Nanobody design against an HPt domain-containing protein

Target, an HPt domain-containing protein from unclassified Elusimicrobiota: MPAYKISIDRDLEDLVPAYLENRRKELPEFFALAGAGNFDQLSKAGHKLAGSGGGYGFDRLSELGRRLEELALAEDRQGLEDCLAALKDYLENLEITYS

Starting nanobody, numbered sequentially along the chain: QVQLQESGGGLVQPGGSLRLSCAASGRASSYLAMGWFRQAPGKGREFVASIAYNEDYTDYTDSVKGRFTISRDNAKNTMYLQMNNLKPEDTATYYCARVKDLALSEAESEYDHWGQGTQVTVSS

The predicted pose of the binder on its target:
């Protein structure tokens, strides 16, 4: 599977590993919310994710967060499943360099 | 060593406006989400507003929506709260804060650095 190559400002070196670990720990909760049809909480989760990644290297994460928010508001279960799978793929296949 | 310093508080009549500022220092602080909380005497600290590094992503508590605007100037490492149409119930000490994580949060426990607070008093 192709790796997502990310260049991150060295000033963030101390913060990024924990940030990513937290995002990975949230994945099971997102899948559970989608399966339970808790679209309100999932939309809020998408909003928070959309605000977190952009501008410092994780633009795809912000894009996936925006999509998650929109799909949850639309109650689009298939779209949510596809978006969460894409989010999981992204978070599992990062290659990070600091500059 | 992260430091946060609020300014801009004061006494204002109902319907008036104030603009709070929060100057932040420290490595990486311009990338972190930030927020405003307030505490009235005898009450717990409550969430007011937060803003991500991407300035388009903000959250507000319901009682301030449409009246308060959070913003930031990442080049100056400064966050602002524009407070319009102030009401007596907005009277509180206002604190700026920085999130532990790079993610936006409404939860007080997710903030790890706090300013000293600035007093806002709305009284006729």
């Amino acid at each position: 599977m192709p790796a997502y190559k990310i260049s991150i400002d060295r000033d963030l070196e101390d913060l990024v590993p924990a940030y990513l670990e937290n995002r990975r720990k949230e994945l099971p909760e997102f899948f559970a919310l989608a399966g339970a049809g808790n679209f309100d909480q999932l939309s809020k989760a998408g909003h928070k994710l959309a605000g977190s990644g952009g501008g410092y290297g994780f633009d795809r994460l912000s894009e996936l967060g925006r999509r998650l928010e929109e799909l949850a508001l639309a109650e689009d279960r298939q779209g949510l499943e596809d978006c969460l799978a894409a989010l999981k793929d992204y978070l599992e296949n990062l290659e990070i360099t600091y500059s | 060593q992260v430091q946060l310093q609020e300014s801009g508080g004061g006494l204002v009549q109902p319907g008036g406006s104030l603009r709070l500022s929060c100057a932040a220092s420290g490595r990486a602080s311009s990338y972190l989400a930030m927020g405003w909380f307030r505490q009235a005497p005898g009450k717990g600290r409550e969430f007011v507003a937060s803003i991500a590094y991407n300035e388009d992503y903000t959250d507000y508590t319901d009682s301030v929506k449409g009246r308060f605007t959070i913003s930031r100037d990442n080049a100056k490492n400064t966050m602002y709260l524009q407070m319009n149409n102030l009401k007596p119930e907005d009277t509180a000490t206002y604190y700026c804060a920085r999130v532990k994580d790079l993610a936006l949060s409404e939860a007080e426990s997710e903030y790890d650095h706090w300013g000293q607070g600035t007093q806002v008093t709305v009284s006729s």

All structures and binding outcomes here were predicted by computer, and none was measured.

1. L104R was predicted to bind worse than the starting design. L104, in the binder's CDR3, had packed against target K48, whereas the mutant could not be placed on the target reliably. Lysine offers a hydrocarbon stem but ends in a positive charge, so an arginine beside it may have been repelled. The starting design remained the baseline.

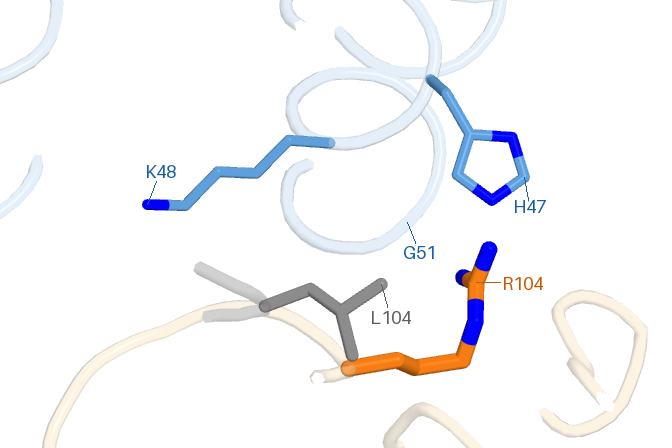
L104R near target H47, K48 and G51, with the old side chain gray, the new one orange and target residues blue. The close-ups each come from a single predicted structure, whose polar contacts are dashed; the discussion ignores those that don't recur across predictions.

2. A28V left predicted binding about the same. In CDR1, alanine had only grazed target D11, L12 and L15, and the larger valine settled against D11. A nonpolar group resting on an aspartate probably had little to gain, and the change was not kept.

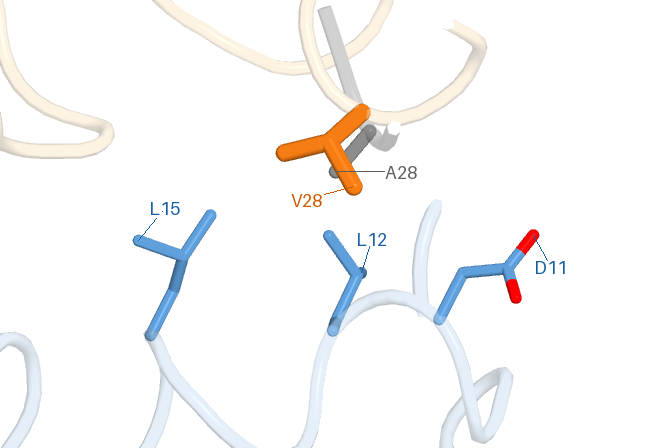
A28V with target D11, L12 and L15.

3. With D101K, the modelled interface deteriorated. D101 in CDR3 had formed a hydrogen bond with target N22 and a salt bridge with target R23. The mutant's placement was uncertain, but reversing the charge would be expected to turn attraction to R23 into repulsion. Aspartate stayed.

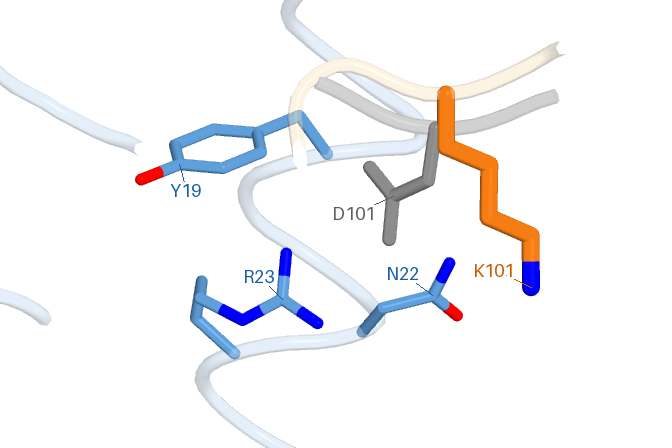
D101K with target Y19, N22 and R23.

4. L102M was predicted to bind better and became the baseline. Methionine preserved this CDR3 position's packing against target Y19 and Y56, although its backbone hydrogen bond to Y56 disappeared, as did the bond from binder Y31 to target D9. The unbranched, flexible side chain may have fitted the aromatic rings more comfortably, but the contacts alone did not explain the gain.

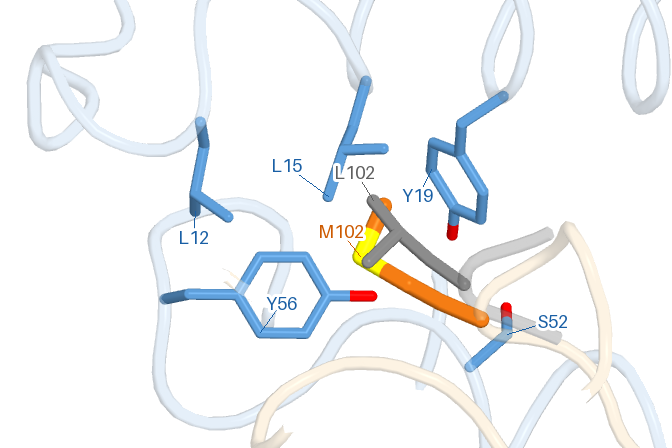
L102M with target L12, L15, Y19, S52 and Y56.

5. Y31I+M102S+L104I strengthened predicted binding, and all three changes were carried forward. In CDR1, Y31 had packed against target L12 and Y56; isoleucine kept these partners and added L15 and G55, while binder L32 lost touch with L15. S102 gave up target Y19, stayed against Y56, and both packed on target S52 and hydrogen-bonded to its backbone. I104 rested on target K48, which leucine had only brushed in the preceding baseline. Closer nonpolar packing and the new polar contact were both plausible benefits, but no single change could be credited.

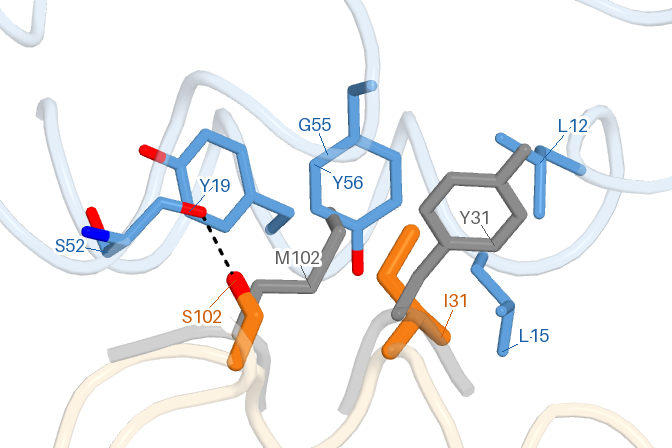
M102S and Y31I with target L12, L15, Y19, S52, G55 and Y56.

6. D112A made predicted binding much weaker and was discarded. Neither residue at this CDR3 position had a lasting contact with the target, and binder Y53 actually gained packing against target G51 and S52. The contacts therefore did not account for the loss. One possibility was that the aspartate helped hold the loop in shape.

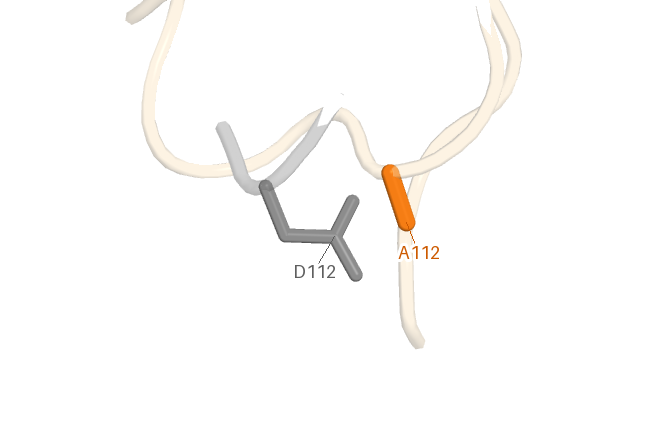
D112A, with no target residue close enough to be drawn.

7. Y53R was predicted to bind far worse, so the baseline stood. The CDR2 tyrosine had lain against target G54 and G55, whereas arginine touched only G55, and binder I31 lost its packing on target G55 and Y56. Glycines leave a helix backbone exposed, a surface that a flat ring can cover well. A flexible, charged chain was probably a poor substitute.

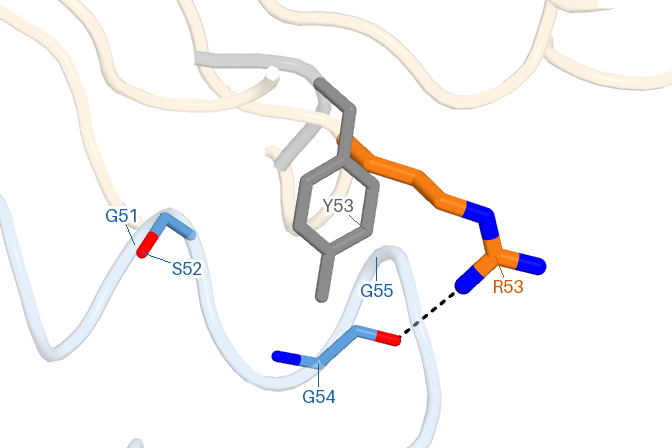
Y53R with target G51, S52, G54 and G55.

8. For N54T+Y57P+S102G, the modelled interface deteriorated sharply, and nothing was kept. CDR2 position 54 was marginal either way, skimming target G51 before and G54 after. Nearby, proline retained Y57's packing against target H47 and G51 but lost A50, and the backbone hydrogen bond from binder T58 to H47 vanished. G102 lacked serine's bond to target S52 and made only faint contact, although binder L32 gained packing on target Y56. Proline may have distorted CDR2 and glycine loosened CDR3, but their effects could not be separated.

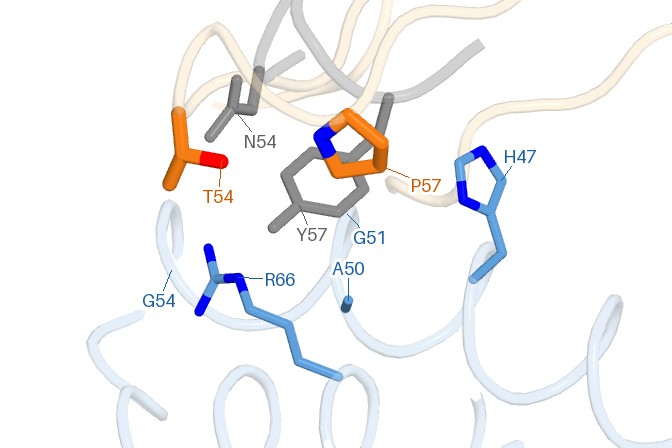
Y57P and N54T with target H47, A50, G51, G54 and R66.

9. Y53F improved the modelled interface and entered the baseline. Phenylalanine still lay on target G55, though no longer on G54. Since arginine had also kept G55 and fared badly, the nature of the side chain seemed to matter more than the number of neighbours. The ring probably suited this surface, while tyrosine's hydroxyl, which had no hydrogen bond to the target, was dispensable.

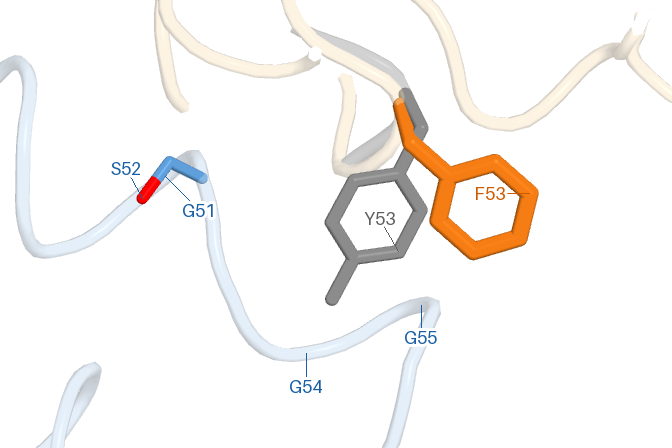
Y53F with target G51, S52, G54 and G55.

10. Y57S+T58A+S102R was predicted to bind much worse and was dropped. In the baseline, Y57 had covered target A50 and G51, the T58 backbone had bonded to target H47, and S102 had bonded to target S52 while packing on S52 and Y56. No dependable arrangement emerged for the mutant. Removing a ring from CDR2 or crowding arginine into the serine site could each have contributed; alanine at 58 could in principle still have made a backbone bond.

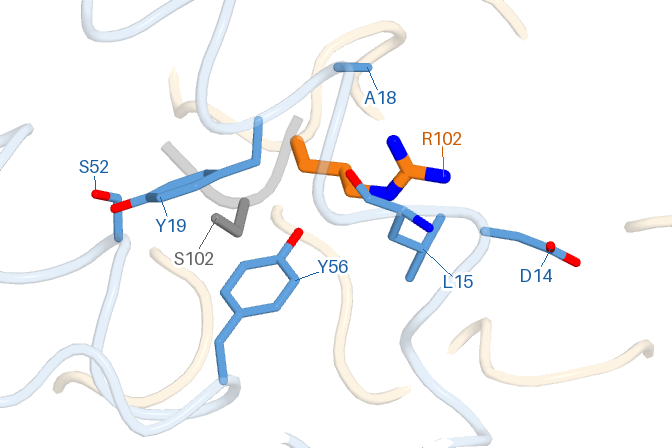
S102R, with the mutant laid onto the earlier design's pose, near target D14, L15, A18, Y19, S52 and Y56.

11. Predicted binding was weaker with L32Y, and leucine was retained. This CDR1 leucine had no persistent target contact in the baseline, and tyrosine only just reached target L15. Meanwhile, binder I31 lost its packing on target L12, and binder S102 its packing on target Y56. The larger ring may have displaced its neighbours.

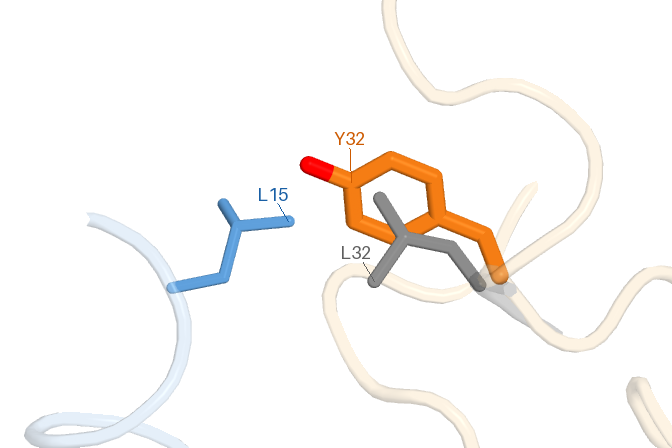
L32Y with target L15.

12. Y57H caused a large deterioration in the modelled interface and was not adopted. Histidine kept tyrosine's packing against target A50 and G51 and added H47, while binder S102 stopped packing on target S52. So modest a shift in contacts did not readily explain the loss. The smaller, more polar ring may have covered the alanine and glycine less effectively.

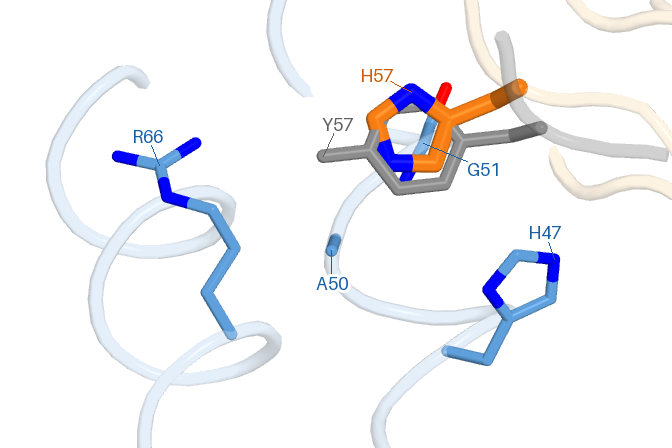
Y57H with target H47, A50, G51 and R66.

13. L32T was predicted to bind far worse, leaving the baseline unchanged. Neither leucine nor threonine held a steady target contact, but binder F53 gained packing on target G54 and binder S102 lost packing on target S52. With both a larger and a smaller replacement disfavored, L32 seemed to serve as a support for the surrounding loops.

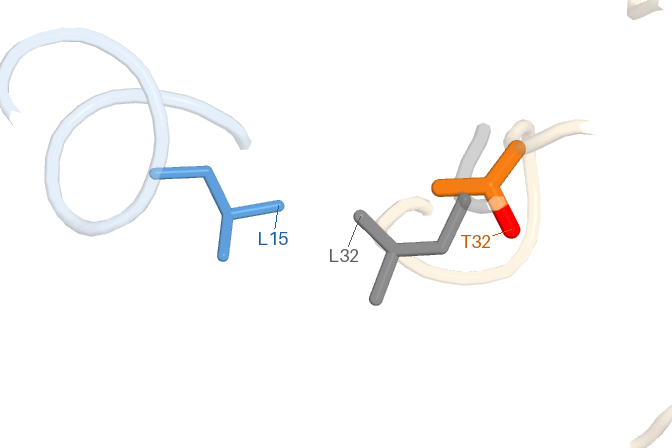
L32T with target L15.

14. With V99A, predicted binding was stronger, and this mutant became the baseline. Neither side chain at this CDR3 position engaged the target consistently. Binder D101 came close to the like-charged target E26, and binder S102 lost packing on target Y56, so the contacts offered no explanation for the gain. A smaller residue may have let the loop settle differently.

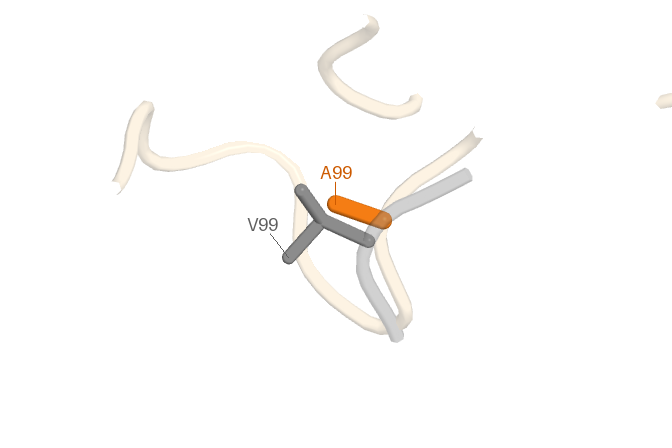
V99A, with no target residue near enough to be shown.

15. Y57R was predicted to bind worse and was set aside. In this baseline, Y57 packed on target A50 and G51 and also hydrogen-bonded to target R66. Arginine kept the packing and lost that bond, but gained packing and a hydrogen bond with target H47 and a salt bridge with target E69. Binder S102 traded its bond to the target S52 backbone for one to Y56, and packed against target Y19 and Y56. The added contacts apparently did not make up for the lost ring and the rearrangement around S102.

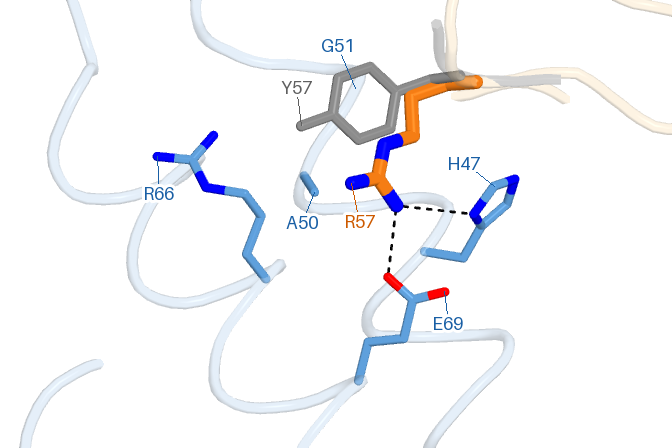
Y57R with target H47, A50, G51, R66 and E69.

16. I31Y+Y57R+I104V greatly weakened predicted binding, and none of the changes was kept. They replaced the residues that had met target L12, G55 and Y56 (I31), A50, G51 and R66 (Y57), and K48 (I104), and the mutant's position on the target was unresolved. Y57R alone had cost less, suggesting that the bulkier residue at 31, the shorter one at 104, or both added to the damage.

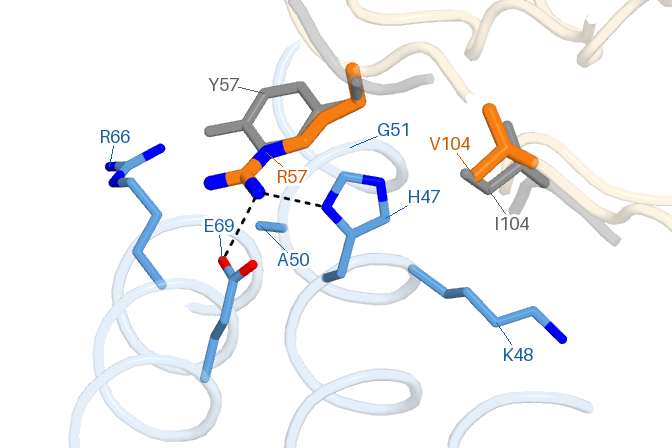
Y57R and I104V with target H47, K48, A50, G51, R66 and E69.

17. The modelled interface deteriorated markedly with Y57Q, so tyrosine stayed. Glutamine still packed against target A50 and G51 but made no hydrogen bond to R66. That bond was unlikely to be the whole explanation, because histidine had done badly against a baseline that lacked it. Taken together, the replacements pointed to the value of tyrosine's broad ring.

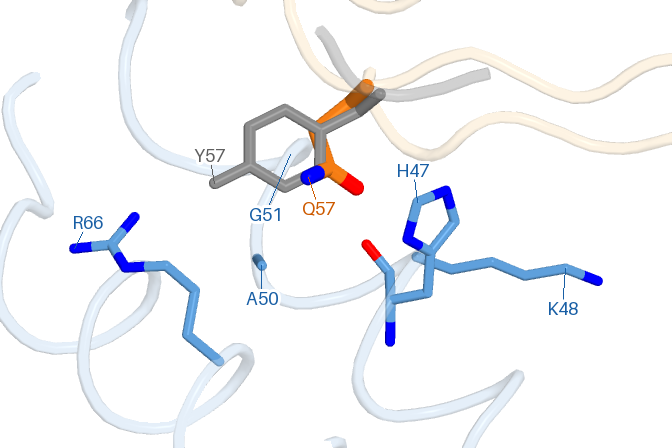
Y57Q with target H47, K48, A50, G51 and R66.

18. S102L was predicted to bind much worse and was not carried forward. Leucine packed against target Y19 and Y56 as well as S52, but could not make serine's hydrogen bond to the S52 backbone. Binder I31 lost packing on target G55, and binder D101 moved away from target E26. In this setting, a small polar residue seemed to fit better than a bulky one that touched more of the target.

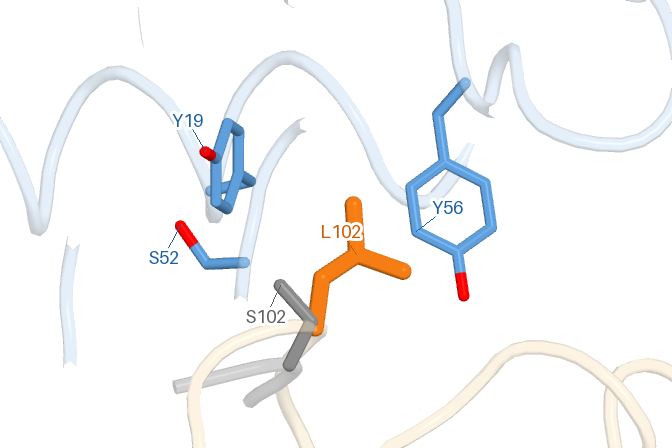
S102L with target Y19, S52 and Y56.

The best design was the baseline reached with mutant 14, which carried Y31I+Y53F+V99A+L102S+L104I. It was predicted to bind far better than the starting nanobody, and its interface was modelled with confidence.

Final sequence: QVQLQESGGGLVQPGGSLRLSCAASGRASSILAMGWFRQAPGKGREFVASIAFNEDYTDYTDSVKGRFTISRDNAKNTMYLQMNNLKPEDTATYYCARAKDSAISEAESEYDHWGQGTQVTVSS

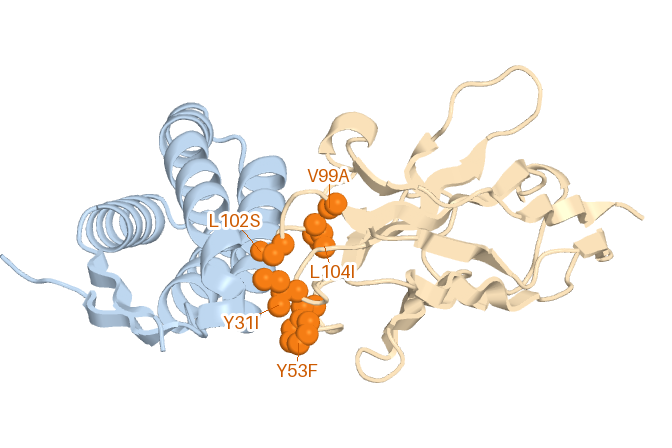
The whole final complex, with the target pale blue, the binder pale orange and the side chains that differ from the start as orange spheres.

On this target, the predictions favored covering the glycine-rich helical surface with aromatic rings from CDR2: phenylalanine at 53 over target G55, and tyrosine at 57 over target A50 and G51, within hydrogen-bonding reach of R66. Binder A52 also lay on G51, and the T58 backbone bonded to target H47. Isoleucines at 31, against target L12, G55 and Y56, and at 104, against target K48, completed the nonpolar packing, although neither was tested alone.

In CDR3, the predictions favored aspartate at 101, paired with target N22 and R23, and serine at 102, bonded to the target S52 backbone. Behind the contact surface, they favored L32, D112 and a small alanine at 99. They disfavored positive side chains at 53, 57, 101 and 104, other replacements for Y57, and a return to leucine at 102. Extra contacts were no guarantee of stronger predicted binding, and residues clear of the target were not necessarily free to change.